Biochemist: The target is an ECF-subfamily RNA polymerase sigma-70 factor from Eubacteriales: MEQALIEKIKNKDQEAFRQLYESLSDYALRTAYAITGNDANASDAVQETFIRIYYHIGSYDISKPFKPWFYRILVNECNRLMKKTMKISFLSDYLENSPDFKTNDSYRFQEYEELYKALKKLSDIHRIPIVLKYLSGFTDEESAQILDINVNTLKSRVHKAKAKLKKTMESSLEGGINNG

The starting binder is this 64-residue minibinder: MNIAELSDDEKRRYFLRFSRYLPPPAWRAVYERYSPLFPGLSPREALYAAIMARLRRRRRRRRR

Predicted complex (target, then binder):
């Protein structure tokens, strides 16, 4: 779908660039938010990513999938920003200070908050691969390409991340049950 | 494995549940940071306008 659009963007077609932005910006923000845990860092990472795309699309190899190339840039920007601002605490601020979350879905925010707390406890080496696999929907091969690591290393990190995430979330749920 | 092809609960655990609640938080920060610069635009539009403003600023400098 995107090959003709990419060629136009390589030629600095602004309408084609806008179309790319509109097709990817939501997904990019979700991924950046899950990686950084900070909505300001997520928006900054997305902004820098599209600026880098504009200037570096000429180096993109069109014989290879575009989304893994795009997400490699996005992940690199997330990592750069996280080195400058490492604390993640805004999810609870978000839930408390956002009127849009006073709907019938408030108990779903509790489950979501627990998942997000569990993701926050993972190191970057484990959090980023599991986000790419399960929130962004990439394959093992695509995720390895995005992270510039071999596939076996990616698979090992995902396996460990899943085990840690499951254990953290099961401990949180089981803490309320005392009668077997 | 076939996580995407599994039960409705497994399809929902990480990906679909996140999709309901991620966009508003991320777009709120975009709104707060960029809406004063671009009144009347949605958060998505405001971020795009901010990107284009930075790109246009660099082009103007090169022409001078």
């Amino acid at each position: 779908m995107e090959q003709a659009l990419i060629e136009k963007i390589k030629n600095k077609d602004q309408e084609a660039f806008r179309q790319l932005y509109e097709s990817l910006s939501d997904y990019a923000l979700r991924t950046a938010y899950a990686i950084t845990g900070n909505d300001a860092n997520a928006s900054d990472a997305v902004q820098e990513t599209f600026i880098r795309i504009y200037y570096h699309i000429g180096s993109y190899d069109i014989s290879k999938p575009f989304k893994p190339w795009f997400y490699r840039i996005l992940v690199n920007e997330c990592n750069r920003l996280m080195k400058k601002t490492m604390k993640i605490s805004f999810l609870s601020d978000y839930l408390e200070n956002s009127p849009d979350f006073k709907t019938n879905d408030s108990y779903r925010f509790q489950e979501y908050e627990e998942l997000y707390k569990a993701l926050k406890k993972l190191s970057d080496i484990h959090r980023i691969p599991i986000v790419l696999k399960y929130l962004s929907g990439f394959t093992d091969e695509e995720s390895a390409q995005i992270l510039d690591i071999n596939v076996n290393t990616l698979k090992s990190r995902v396996h460990k991340a899943k085990a840690k995430l499951k254990k953290t979330m099961e401990s949180s749920l089981e803490g309320g049950i005392n009668n077997g | 494995m076939n996580i995407a092809e599994l039960s409705d609960d497994e399809k929902r655990r990480y990906f679909l549940r996140f999709s309901r609640y991620l966009p508003p938080p991320a777009w709120r920060a975009v709104y707060e940071r960029y809406s004063p610069l671009f009144p009347g635009l949605s958060p998505r539009e405001a971020l795009y306008a901010a990107i284009m403003a930075r790109l246009r600023r660099r082009r103007r400098r090169r022409r001078r």

Where do they meet?

Structural biologist: Along a mostly helical surface. The binder's first helix runs from target L115, Y134 and L135 past L29 to the acidic D26, D39 and D44. Its second helix covers target F17, Y21, I51 and Y55. All structures and binding effects here are computed estimates that still need experimental confirmation.

Biochemist: Does the binder mutation R17→H weaken the predicted interaction?

Structural biologist: No, it is essentially unaffected. In the first helix, arginine only grazes target E111 and Y112, and histidine finds no lasting partner, so there seems little to lose. The starting design remains the parent sequence.

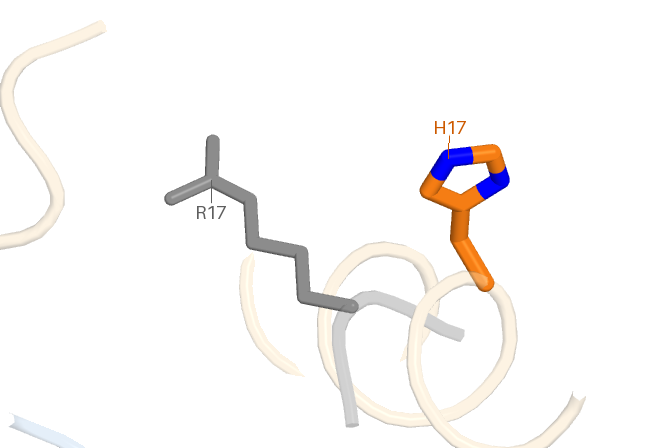
R17→H, with the old binder overlaid on the new pose and no target residue near enough to draw; close-ups show old side chains gray, new ones orange and target residues blue. Here and below, any dashes link polar atoms that lie close in one sampled model; only those that persist from model to model count as bonds in the text.

Biochemist: What happens to predicted affinity with R20→D and A26→I together?

Structural biologist: It rises. Binder R20 sat near target R108, a like charge, whereas aspartate lightly brushes target Y27, R30 and Y112. Isoleucine keeps alanine's contact with target L29 and adds Y33. Less repulsion and fuller hydrophobic packing could both help, but neither is isolated. This variant becomes the parent sequence.

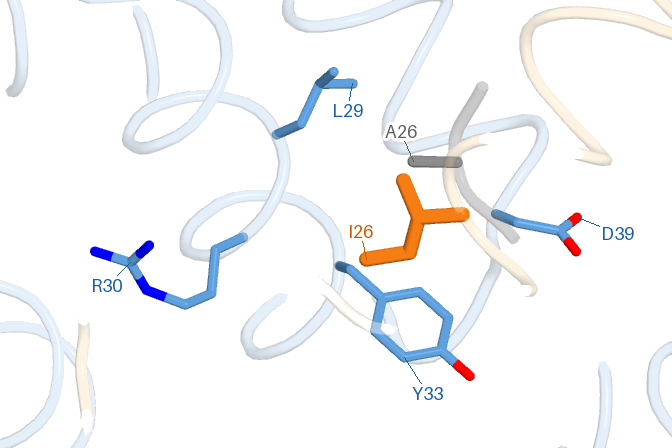
A26→I beside target L29, R30, Y33 and D39.

Biochemist: Would I26→F make the binder better?

Structural biologist: Probably not; the prediction looks worse. Phenylalanine keeps target Y33 but trades L29 for D39. An aromatic ring probably suits a carboxylate less than isoleucine suits leucine, and a new salt bridge from binder D20 to target R30 doesn't compensate. I26 stays.

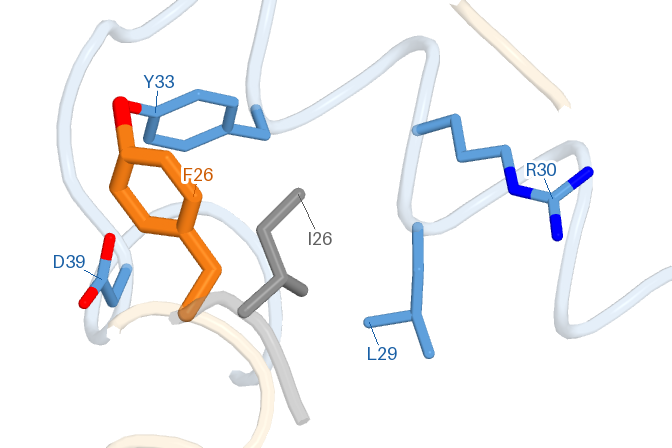
I26→F beside target L29, R30, Y33 and D39.

Biochemist: I'm curious whether R44→W holds the modelled target more firmly than the parent sequence does.

Structural biologist: No, far less firmly. This second-helix arginine forms a salt bridge with target D26, and lies against target Y21 with a backbone hydrogen bond. Tryptophan yields no reliable binding arrangement, plausibly because its bulky, neutral ring cannot replace the charge pair. R44 stays.

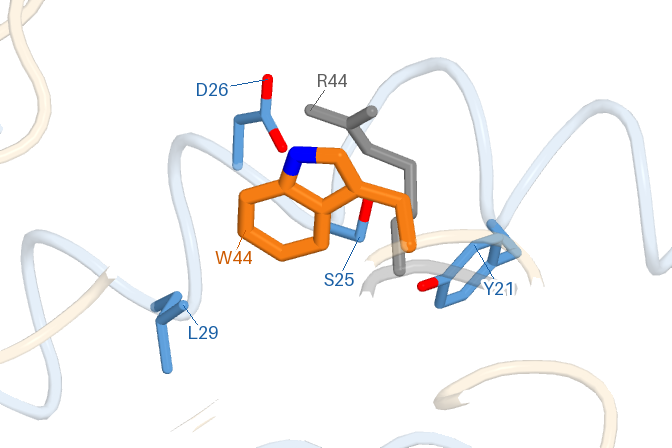
R44→W with target Y21, S25, D26 and L29.

Biochemist: Is it true that L55→R leaves predicted binding unaffected?

Structural biologist: No, it drops. This second-helix leucine nestles among target F17, I51, Y54 and Y55. Arginine hydrogen-bonds with the tyrosines but abandons F17 and I51, suggesting that this patch prefers a hydrophobic side chain. We keep leucine.

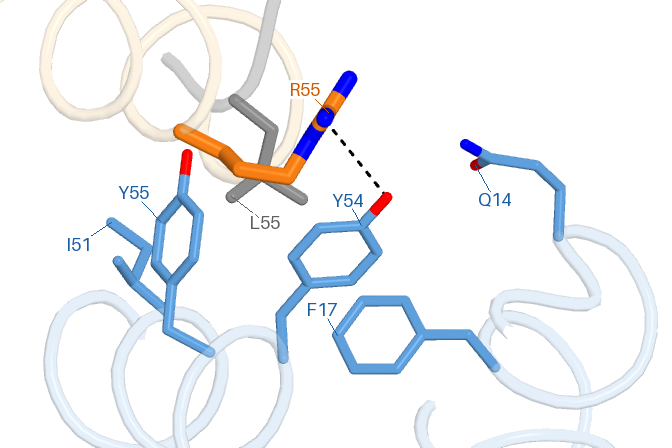
L55→R with target Q14, F17, I51, Y54 and Y55.

Biochemist: Does R13→N weaken the modelled interaction?

Structural biologist: No, it is about the same. Neither side chain at this first-helix position engages the target consistently, which may explain the tolerance. The parent sequence stands.

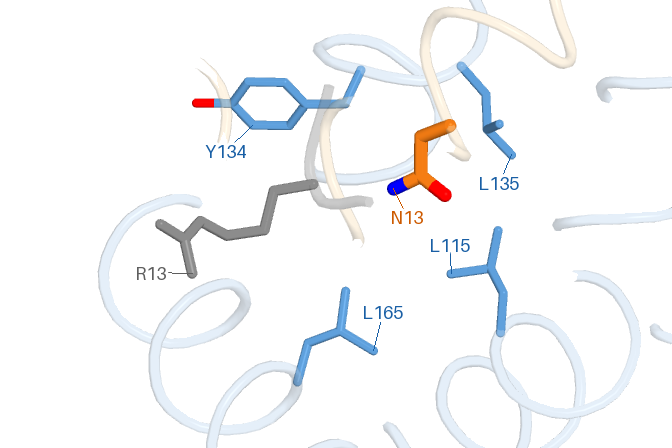
R13→N, with the old binder overlaid on the new pose, near target L115, Y134, L135 and L165.

Biochemist: What happens to computed affinity with R33→L?

Structural biologist: It falls sharply. This first-helix arginine rests on target A40 and pairs with target D44. With leucine, the complex cannot be modelled convincingly, so the charge pair probably helps anchor the helix. R33 stays.

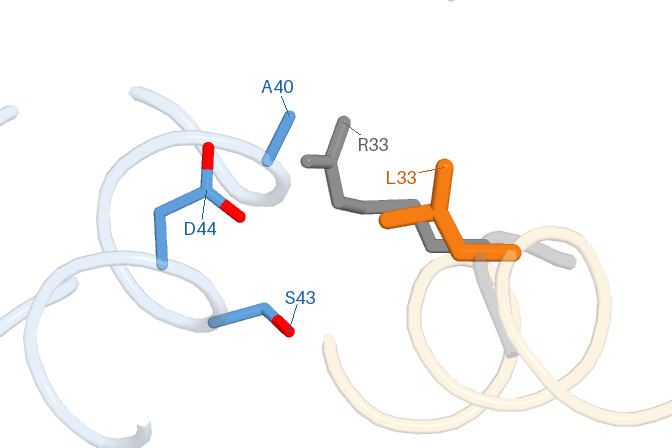
R33→L with target A40, S43 and D44.

Biochemist: Would F18→Y improve the binder?

Structural biologist: Probably not; the prediction looks unchanged. Phenylalanine lies against target Y112, while tyrosine has no persistent contact. New contacts from binder Y34 and L47 to target Q47 might offset that. We keep F18.

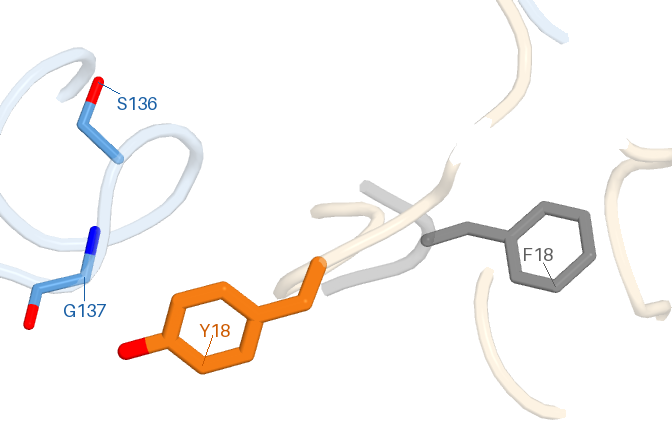
F18→Y, with the old binder overlaid on the new pose, near target S136 and G137.

Biochemist: Do I26→L and V30→H together give a firmer predicted hold than the parent sequence?

Structural biologist: No, a looser one. Leucine retains target L29 and Y33 and adds D39. In the same helix, valine skimmed target L29 and S43, whereas histidine hydrogen-bonds to S43. Those gains don't explain the decline, and neither mutation can be blamed alone. Both are dropped.

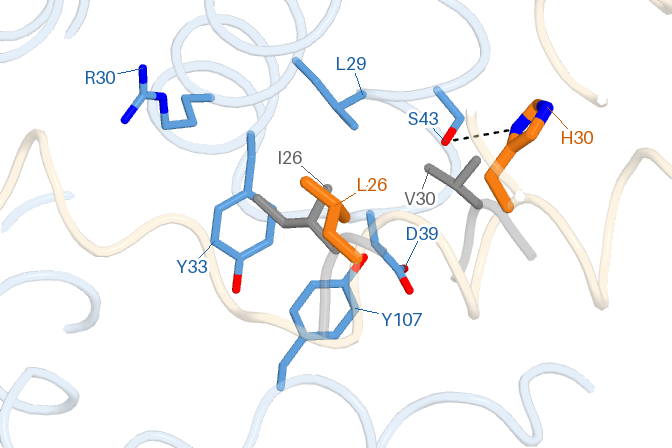
I26→L and V30→H with target L29, R30, Y33, D39, S43 and Y107.

Biochemist: Is it true that R17→Y with Y48→L leaves expected binding unaffected?

Structural biologist: No, it drops. Binder position 17 goes from no stable contact to brushing target R108 and Y112. In the second helix, Y48 spans target F17, R18 and Y21, but leucine misses F17. Lost aromatic packing is a plausible cause, though the mutations aren't separated. Neither is kept.

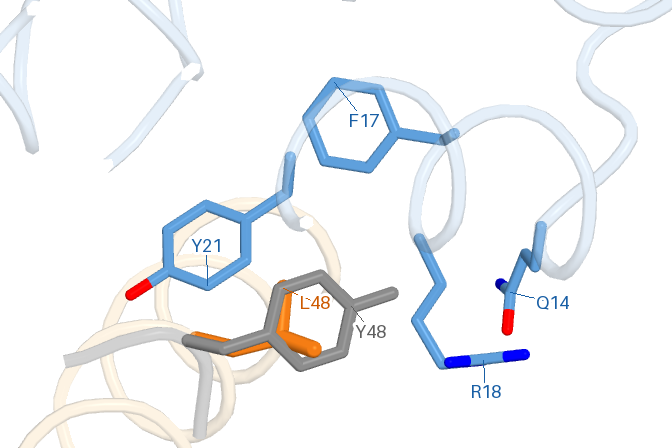
Y48→L with target Q14, F17, R18 and Y21.

Biochemist: Do R17→K and Y34→R weaken the predicted interaction?

Structural biologist: Yes, they do. Lysine settles against target R108, bringing like charges together. Binder Y34 hydrogen-bonded to target D44 and touched Q47; arginine makes a salt bridge with D44 and hydrogen bonds to S43 and Q47. However, binder R54 loses its bond to Q47. Repulsion or competition could be responsible, and the parent sequence stands.

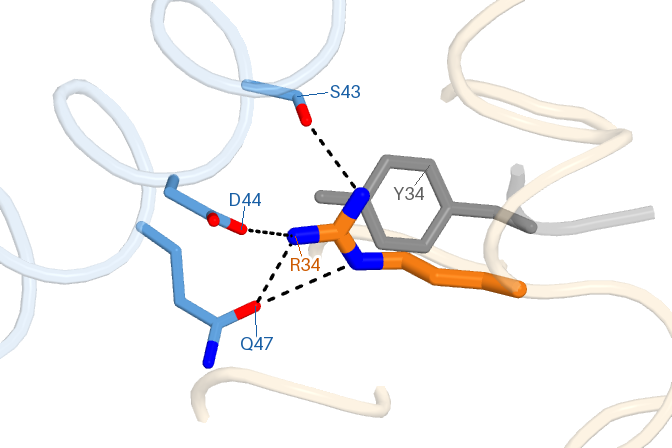
Y34→R with target S43, D44 and Q47.

Biochemist: What happens to modelled affinity with R13→E and P24→G?

Structural biologist: It holds steady. Binder position 13 still has no regular partner, and glycine gives up proline's contact with target F109. Gains elsewhere, including a salt bridge from binder D20 to target R30, may balance that. Neither mutation is adopted.

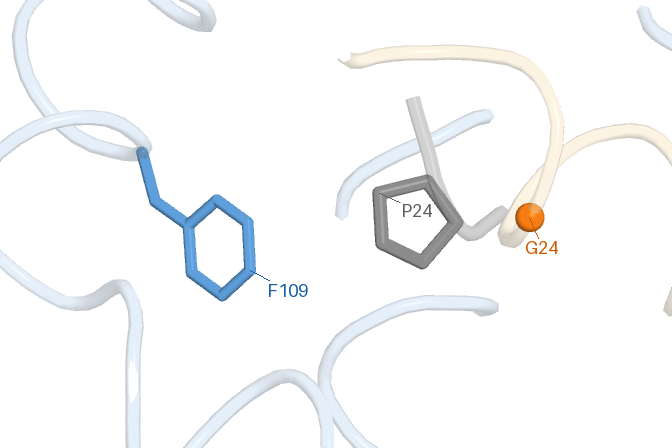
P24→G with target F109.

Biochemist: Would P23→L make the binder better?

Structural biologist: Probably, yes, going by the prediction. Proline touched target F109 and Y116, while leucine lies against target D26 and R30. Further along, binder D8, Y14 and F15 gain contacts with target Y134, L115 and L119, respectively. Removing a rigid proline may let the first helix seat better. This is the new parent sequence.

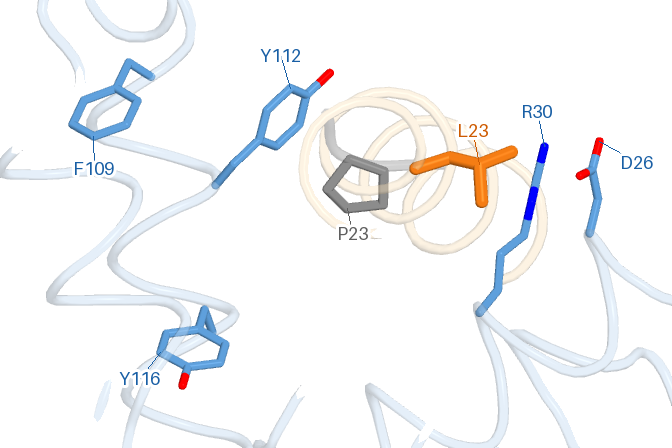
P23→L with target D26, R30, F109, Y112 and Y116.

Biochemist: Does Y21→I in the binder hold the modelled target more firmly?

Structural biologist: No, about as firmly. This first-helix tyrosine touches target F101, D105, F109 and Y112. Isoleucine keeps only the last two, which suggests the others add little. Tyrosine stays.

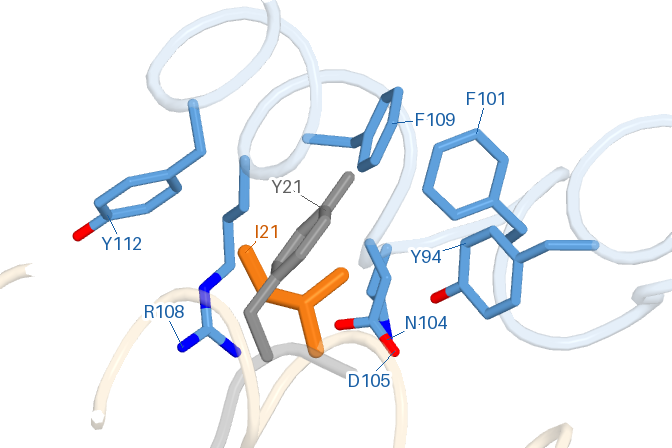
Binder Y21→I with target Y94, F101, N104, D105, R108, F109 and Y112.

Biochemist: Is it true that L47→F leaves predicted binding unaffected?

Structural biologist: Yes, essentially. From the second helix, leucine touches target Y21, and phenylalanine also reaches L29, S43, V46 and Q47. But binder R44 and I51 lose packing on target Y21 and F17, respectively, so the ring may simply redistribute contacts. L47 stays.

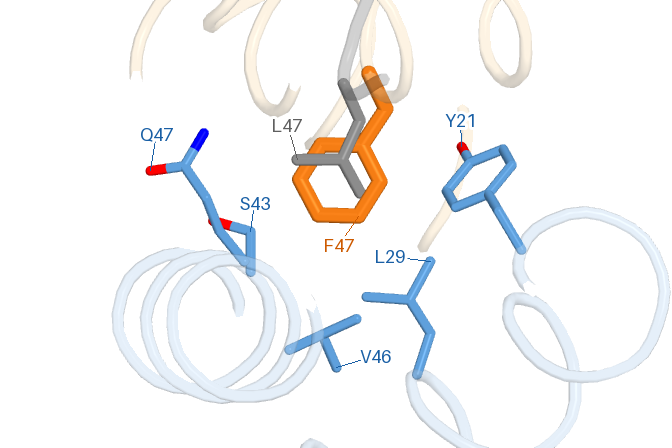
L47→F with target Y21, L29, S43, V46 and Q47.

Biochemist: Does S19→G weaken the computed interaction?

Structural biologist: No, it tightens. This first-helix serine hydrogen-bonds to target R30 and touches L135; glycine hardly reaches either. Binder Y34 gains a hydrogen bond to target Q47, but the local contacts don't explain the improvement. The mutation is carried forward.

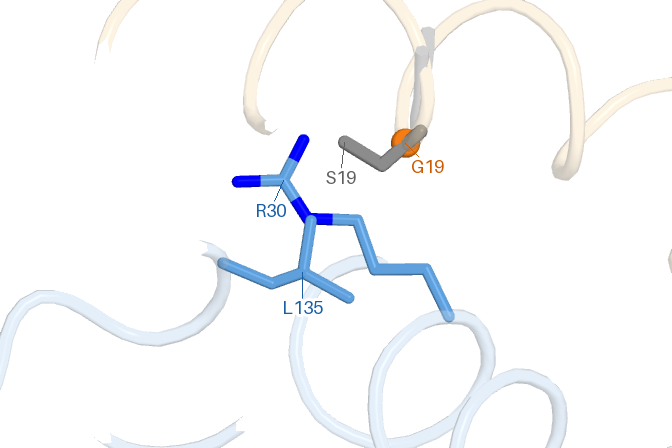
S19→G with target R30 and L135.

Biochemist: Which design comes out best overall?

Structural biologist: The one combining S19→G, R20→D, P23→L and A26→I. It has a confidently modelled interface and is predicted to be far better than the start: MNIAELSDDEKRRYFLRFGDYLLPPIWRAVYERYSPLFPGLSPREALYAAIMARLRRRRRRRRR

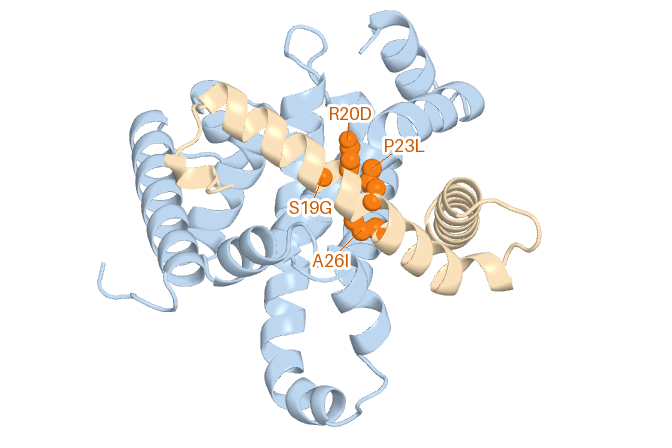
The whole final complex, with the target pale blue, the binder pale orange and side chains that differ from the start as orange spheres.

Biochemist: So what does this target want from a binder?

Structural biologist: The predictions most clearly favor arginines at binder positions 33 and 44, paired with target D44 and D26, respectively. They also favor hydrophobic cover: binder I26 on target L29 and Y33, and binder L55, probably with Y48, on the patch around target F17. Binder F15 and F18 cover target L115 and L119 in the final model, although their contribution is less certain.

In the first helix, the predictions prefer glycine at 19, leucine over proline at 23, and possibly aspartate at 20, facing target R30. Binder positions 13, 21 and 47 tolerate the substitutions tried.

The changes to avoid are hydrophobic replacements for the two arginines, phenylalanine at binder position 26, arginine at 55, and perhaps positive charge beside target R108. Extra hydrogen bonds or contacts alone do not guarantee better predicted binding.